# Mutating a minibinder against a YecA family protein

The target is a bacterial YecA family protein.

Target sequence: MNQLTDRQAFEAMVLFLEQFYDRTQSDDIAGLLSDLMIAADNQTADPAAWQDWLCCIEKVSPANIPASRQ

Starting minibinder sequence: SLKKKYKSSAARREKIKRIRREIESGRARADSAIQLPVYEARKAVSALLDKVDDDEASEDQQLDILDAYDDLRAAKKNRLKAYKELRKLGLLQ

The two are predicted to dock like this:
């Protein structure tokens, strides 16, 4: 079973939100998705979105498991 | 009534802080033709917010700010449509 990279997890999250937007037509979700789209320079349309994502990944990362559990 | 005013002011200050963070993020993208309308709409919000006293916006200022937020929302929707169309055509991914 393969683990997702940070980028793959981000893309899965975007797909999830796109499906939700298709069902609801929520303007707030449209605005969020707009900020998350990957532009031609391979960066999120809002650069802060990728940085916020990386912060979220770090917070749930196994690397935050205390060293006493080795 | 006074408690309502303080609640509205606090909520508006938090919204202002969020918008300022979004404006800073968007400046890095201002040179893109797809991005420019969003950058301009964020700039318009920022300009209105800069005119407001820390504690209070007039009713006319509040209506102008709400209109600018609506314009920003519309600009973001148009950017989303543009990126989806480019992706559909294979030009982004």
């Amino acid at each position: 079973m393969n683990q997702l990279t940070d980028r793959q997890a981000f893309e899965a999250m975007v797909l999830f939100l796109e499906q939700f937007y298709d069902r609801t037509q929520s303007d707030d979700i449209a605005g969020l998705l707009s900020d998350l789209m990957i532009a031609a320079d391979n960066q999120t349309a809002d650069p802060a979105a990728w940085q916020d994502w990386l912060c979220c990944i770090e917070k749930v990362s196994p690397a935050n498991i205390p060293a006493s559990r080795q | 009534s006074l408690k309502k005013k303080y609640k509205s002011s606090a909520a508006r200050r938090e919204k202002i802080k969020r918008i300022r963070r979004e404006i800073e993020s968007g400046r890095a993208r201002a040179d893109s033709a797809i991005q420019l309308p969003v950058y301009e709409a964020r700039k318009a919000v920022s300009a209105l917010l800069d005119k407001v006293d820390d504690d209070e916006a007039s009713e006319d200022q509040q209506l102008d700010i709400l209109d600018a937020y609506d314009d920003l929302r519309a600009a973001k929707k148009n950017r989303l449509k543009a990126y989806k169309e480019l992706r559909k055509l294979g030009l982004l991914q």

All structures and outcomes here are computed, not measured, and come from evaluating the interface of predicted complexes.

## Step 1: Ser25 to Arg and Ser46 to Asn

After these mutations, the binder is predicted to hold the target more tightly than the starting design does. Neither position makes a steady target contact before or after, and binder Arg42 loses its salt bridge to target Asp35, so the contacts do not explain the gain. Both mutations are kept.

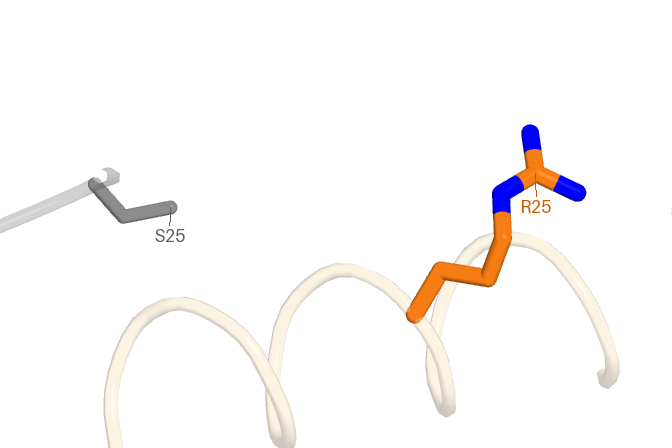
Ser25 to Arg, with the old side chain gray and the new one orange; target residues, blue in close-ups, are too distant to draw. Here and below, any dashes link polar atoms that lie close in one sampled model; only those that persist from model to model count as bonds in the text.

## Step 2: Ala28 to Leu and Leu92 to Tyr

With this pair, the modelled binder holds the target about as firmly as the best design so far. Binder position 28 only grazes target Ala40 either way. Tyr92 keeps leucine's contact with target Ala40 and adds Ala39, but binder Tyr83 leaves target Ala45. Gains and losses may cancel, and neither mutation is kept.

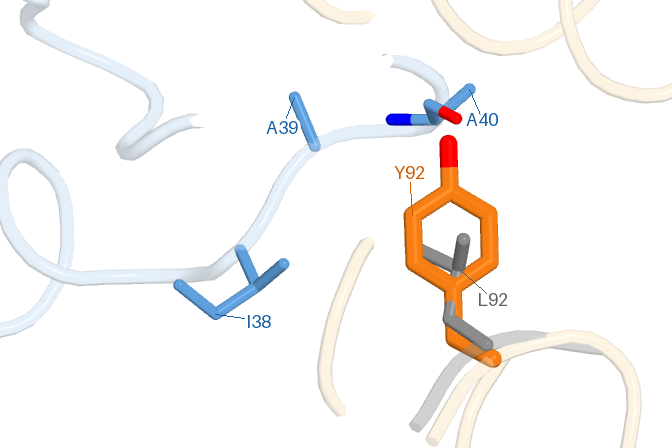
Leu92 to Tyr beside target Ile38, Ala39 and Ala40.

## Step 3: Lys4 to Glu and Gln35 to Asp

These mutations yield a binder expected to grip more firmly than the best design so far. Binder position 4 has no steady contact, and position 35 gives up its hydrogen bond to the backbone of target Ala45.

The gains lie elsewhere: binder Arg25 and Arg29 form salt bridges with target Asp52 and Asp41, respectively, and the backbone of binder Arg27 hydrogen-bonds to target Asp46. Engaging this acidic patch plausibly helps, though neither mutation can be credited alone. Both carry forward.

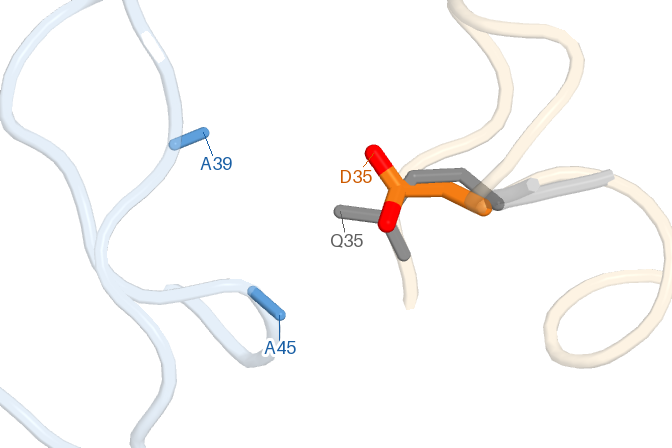
Gln35 to Asp beside target Ala39 and Ala45.

## Step 4: Asp31 to Glu and Leu89 to Glu

After these changes, the predicted hold is far looser than that of the best design so far. Neither position contacts the target steadily, yet binder Arg25, Arg27 and Arg29 lose their respective contacts with target Asp52, Asp46 and Pro47. The effect seems indirect, and the pair is dropped.

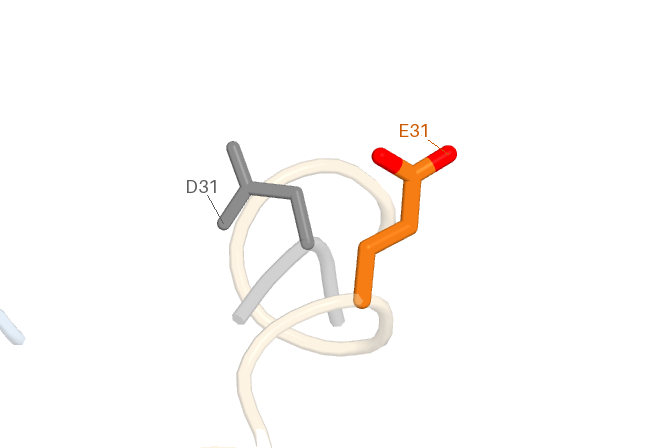
Asp31 to Glu, with no target residue near enough to draw.

## Step 5: Arg25 to Gln and Arg73 to Asn

With both arginines replaced, the binder is predicted to hold less firmly. Gln25 rests against target Ala48 instead of pairing with Asp52, and Asn73 loses the packing against target Asp27 and the salt bridge to Asp28. Binder Arg18 and Arg21 take over target Asp52, apparently without fully compensating. Neither mutation is kept.

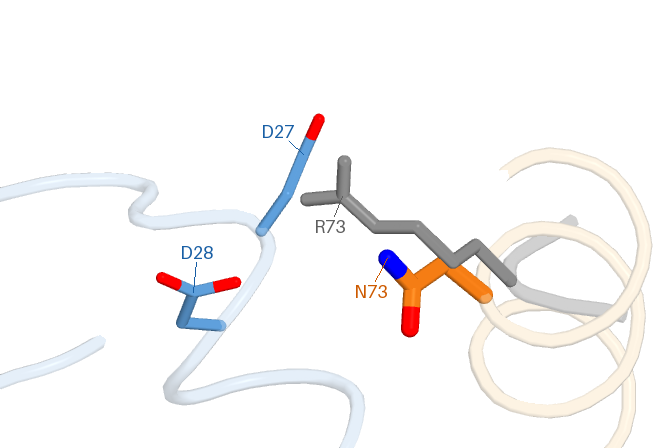
Arg73 to Asn beside target Asp27 and Asp28.

## Step 6: Gly26 to Leu and Tyr83 to Ala

This pair yields a much weaker computed grip and is discarded. The binder's Tyr83 ring lies across target Met37, Ala39 and Ala45, whereas alanine reaches only Met37. Leu26 finds no steady contact, the binder shifts, and its salt bridges to target Asp41 and Asp52 break. Either the missing ring or the bulkier loop could be responsible.

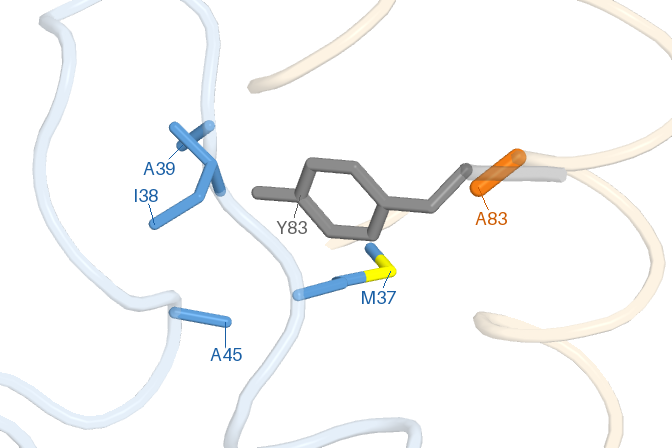
Tyr83 to Ala beside target Met37, Ile38, Ala39 and Ala45.

## Step 7: Leu80 to Ala and Lys84 to Arg

After these mutations, the binder is expected to hold far more loosely, and neither is kept. Beforehand, binder Leu80 nestles among target Ala30, Leu33, Ser34 and Met37, and Lys84 leans on target Glu18. The mutant cannot be placed reliably, so its contacts are unknown. Losing leucine's hydrophobic packing is a plausible cause.

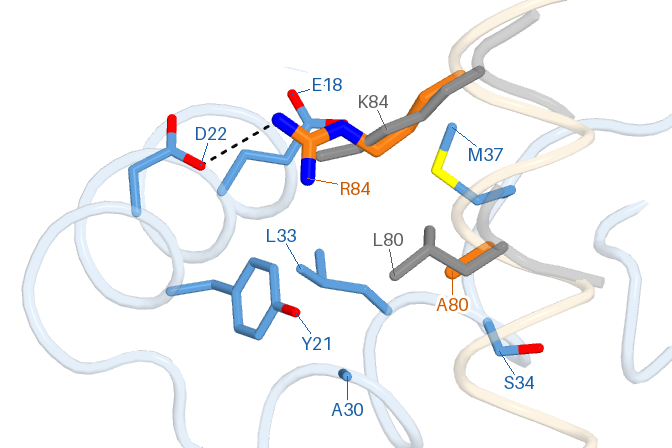
Leu80 to Ala and Lys84 to Arg, with target residues including Glu18, Leu33 and Met37.

## Step 8: Lys76 to Ile

With this mutation, the modelled binder holds much less firmly. Ile76 retains the contact with target Gly31 and the backbone hydrogen bond to Ser34, but loses both the packing and the salt bridge with target Asp35. That carboxylate probably favors a long, positive side chain over a branched, nonpolar one. Lysine stays.

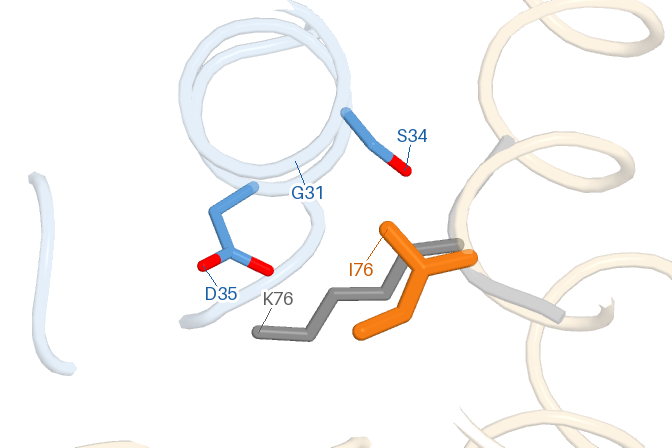
Lys76 to Ile beside target Gly31, Ser34 and Asp35.

## Step 9: Arg79 to Lys

This swap yields a binder predicted to grip far less firmly. Arg79 hydrogen-bonds to the side chain and backbone of target Ser34, lies against Ser34 and Ala45, and pairs with Asp35. Lysine keeps only the backbone bond, and binder Lys76 also loses its hydrogen bond to target Ser34. Positive charge alone seems insufficient here, and arginine stays.

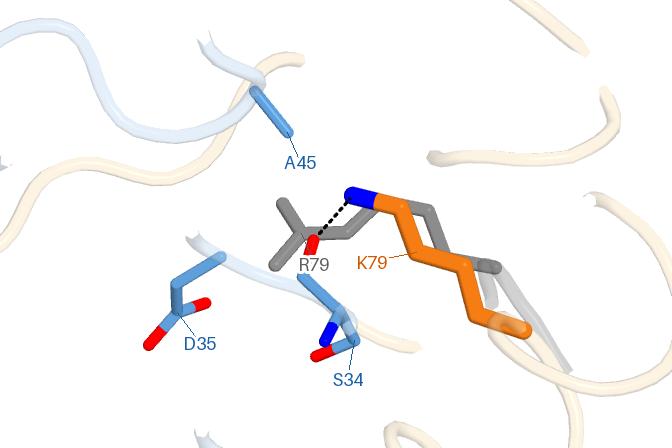
Arg79 to Lys beside target Ser34, Asp35 and Ala45.

## Step 10: Arg79 to Gln and Leu92 to Ala

After these changes, the computed hold is about as tight as that of the best design so far. Gln79 merely rests on target Ser34, and Ala92 leaves target Ala39 and just brushes Ile38. Binder Arg29 gains a hydrogen bond to the backbone of target Thr44, and binder Gln93 meets target Ile38. These may compensate, but the contacts do not clearly explain why this pair fares better than Lys79. Neither mutation is adopted.

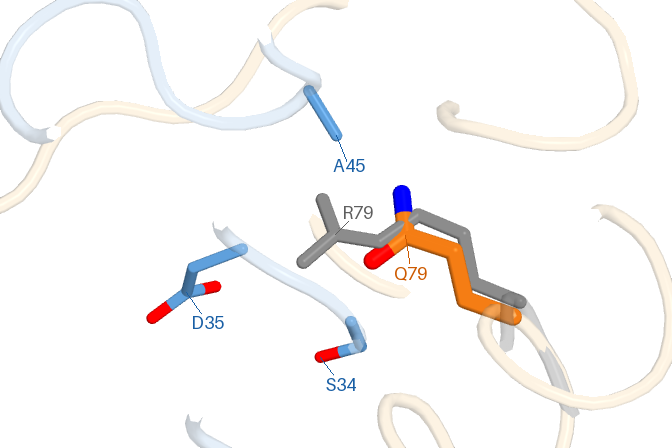
Arg79 to Gln beside target Ser34, Asp35 and Ala45.

## Step 11: Leu80 to Phe and Arg87 to Lys

With this pair, the binder is expected to hold much less firmly. Phe80 keeps leucine's partners and adds target Tyr21, while Lys87 loses arginine's salt bridge to target Glu18. The ring may fit poorly, or the lost bridge may dominate. Both mutations are dropped.

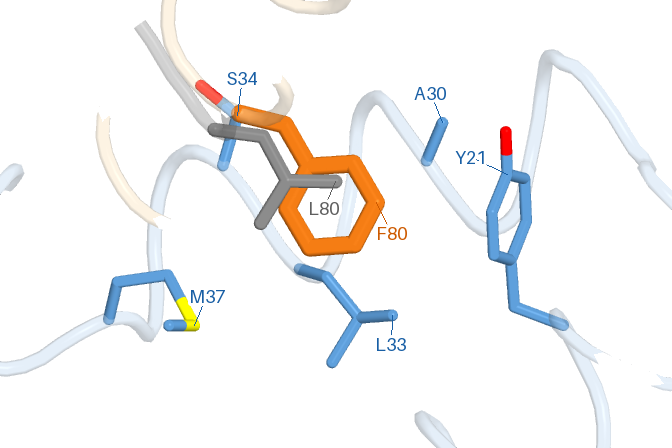
Leu80 to Phe among target Tyr21, Ala30, Leu33, Ser34 and Met37.

## Step 12: Arg29 to Ile and Lys84 to Asn

These mutations yield a far weaker predicted grip and are set aside. Ile29 forfeits the salt bridge to target Asp41 and the packing against Ala45 and Pro47, and Asn84 no longer reaches target Glu18. Shorter, neutral side chains probably suit these acidic surroundings poorly, though their effects cannot be separated.

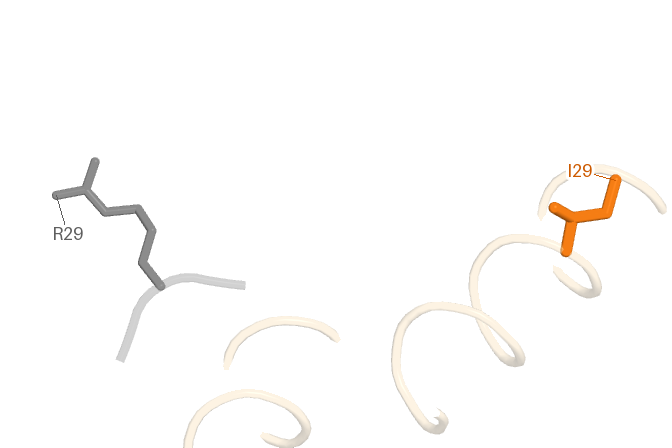
Arg29 to Ile, with the old binder overlaid on the new pose and no target residue in range.

## Step 13: Gly26 to Ala and Gln93 to Phe

After these mutations, the modelled binder holds far more loosely, and neither is kept. Ala26 loses glycine's faint contact with target Asp46 and Ala48, and position 93 moves from target Ala40 to Glu11. As in step 6, the binder shifts and loses its bridges to target Asp41 and Asp52. Either the altered loop or the new terminal ring could drive this.

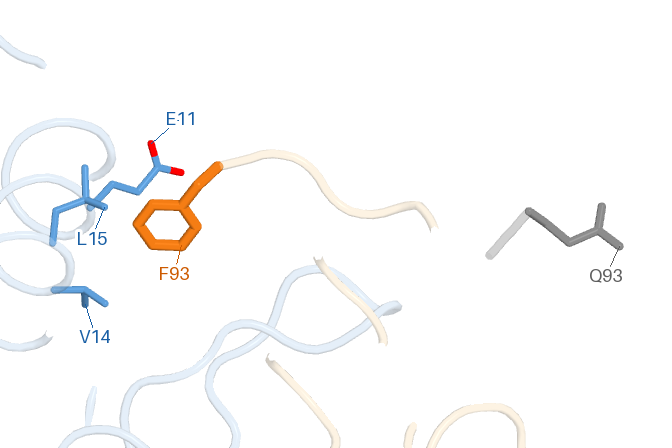
Gln93 to Phe beside target Glu11, Val14 and Leu15, with the old binder overlaid.

## Step 14: Leu80 to Trp

With tryptophan here, the binder is predicted to hold much less firmly. Trp80 adds target Glu18 and Tyr21 to leucine's partners, but the binder moves and loses contacts with target Asp46, Pro47 and Asp52. The ring is probably too large to fit without displacing the rest of the interface. Leucine stays.

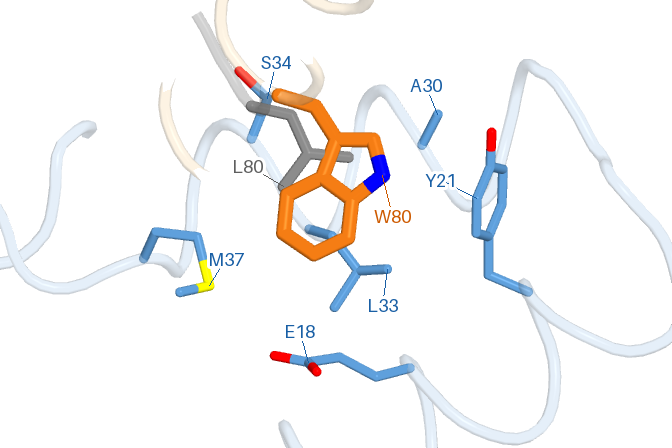
Leu80 to Trp among target Glu18, Tyr21, Ala30, Leu33, Ser34 and Met37.

## Step 15: Arg79 to Gln and Tyr83 to Trp

This pair yields a binder expected to grip far less firmly, and is dropped. Gln79 keeps only a hydrogen bond to target Ser34, and Trp83 covers target Met37 and Ala39 but misses Ala45. Since Gln79 is tolerated in step 10, suspicion falls on tryptophan, although that step also changes position 92.

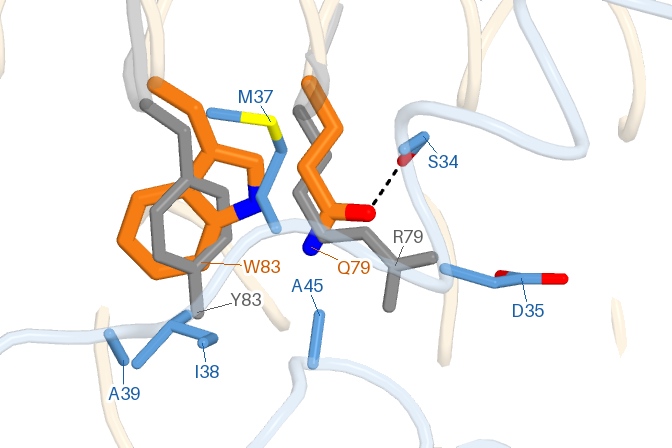
Arg79 to Gln and Tyr83 to Trp, with target residues including Ser34, Met37, Ala39 and Ala45.

## Step 16: Gly26 to Arg and Arg73 to Ser

After these changes, the computed hold is looser than that of the best design so far. Arg26 gains a salt bridge to target Asp46, while binder Arg27 loses its backbone bond to that residue. Ser73 gives up the bridge to target Asp28, echoing step 5 and suggesting that positive charge helps there. Neither mutation is kept.

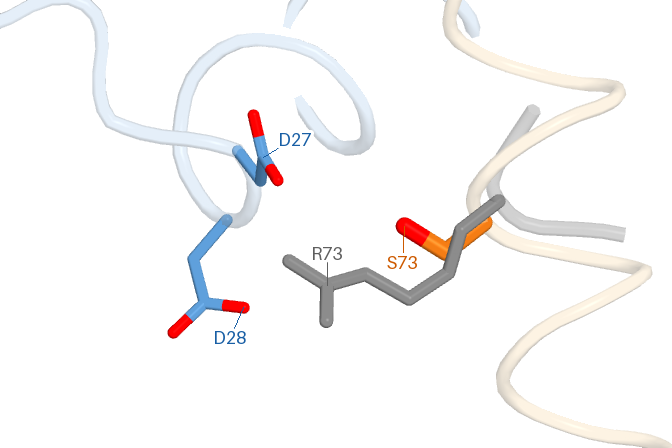
Arg73 to Ser beside target Asp27 and Asp28.

## Step 17: Leu89 to Glu

With this mutation alone, the binder is predicted to hold more firmly, and Glu89 carries forward. Position 89 still has no steady target contact. Binder Arg27 settles against target Ala48 and binder Leu92 leaves target Ala39, which does little to explain the gain. The result does suggest that the loss in step 4 comes from binder Glu31, alone or in combination.

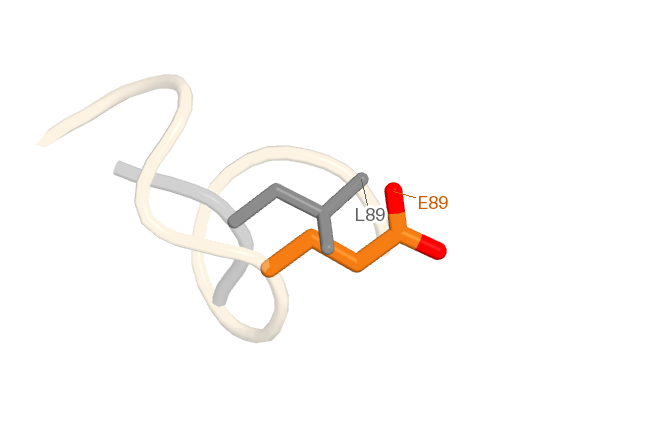
Leu89 to Glu, with no target residue near enough to draw.

## Step 18: Arg29 to Asp and Lys77 to Gly

These mutations yield a far weaker modelled grip than the best design so far, and are discarded. Asp29 loses arginine's contacts with target Asp41, Ala45 and Pro47, and Gly77 loses the salt bridge to target Asp27. Aspartate may also be repelled by the acidic surface, and glycine may loosen its helix.

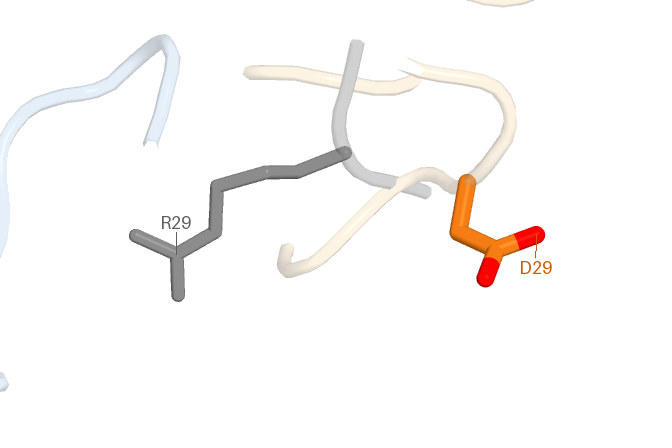
Arg29 to Asp, with the old binder overlaid on the new pose and no target residue in range.

## The final design

The best design overall comes from step 17 and is predicted to bind far better than the start. It carries Lys4 to Glu, Ser25 to Arg, Gln35 to Asp, Ser46 to Asn and Leu89 to Glu.

Final sequence: SLKEKYKSSAARREKIKRIRREIERGRARADSAIDLPVYEARKAVNALLDKVDDDEASEDQQLDILDAYDDLRAAKKNRLKAYKELRKEGLLQ

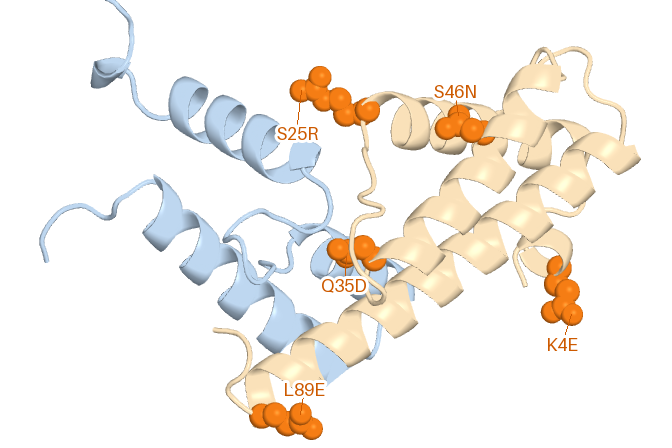
The final complex, with the target pale blue, the binder pale orange and the changed side chains as orange spheres.

## What this target wants from a binder

The predictions favor a closely fitted hydrophobic center on the binder's third helix: Leu80 against target Tyr21, Ala30, Leu33, Ser34 and Met37, and Tyr83 across target Met37, Ile38, Ala39 and Ala45. Every design with a smaller or larger residue at either position fares much worse, though only Trp80 is tested alone.

Around this center, they favor long, positive side chains. Binder Arg25, Arg29, Arg73, Lys76, Lys77 and Arg87 pair with target Asp52, Asp41, Asp28, Asp35, Asp27 and Glu18, respectively. Binder Arg79 links target Ser34 and Asp35; lysine substitutes poorly, while glutamine is tolerated in one pairing.

The predictions argue against removing those salt bridges, and for caution at binder Gly26 and Asp31, in the loop beside the acidic patch. Extra local contact is not enough if the binder shifts off that patch, whereas a position with no steady contact, such as 89, can still improve predicted binding.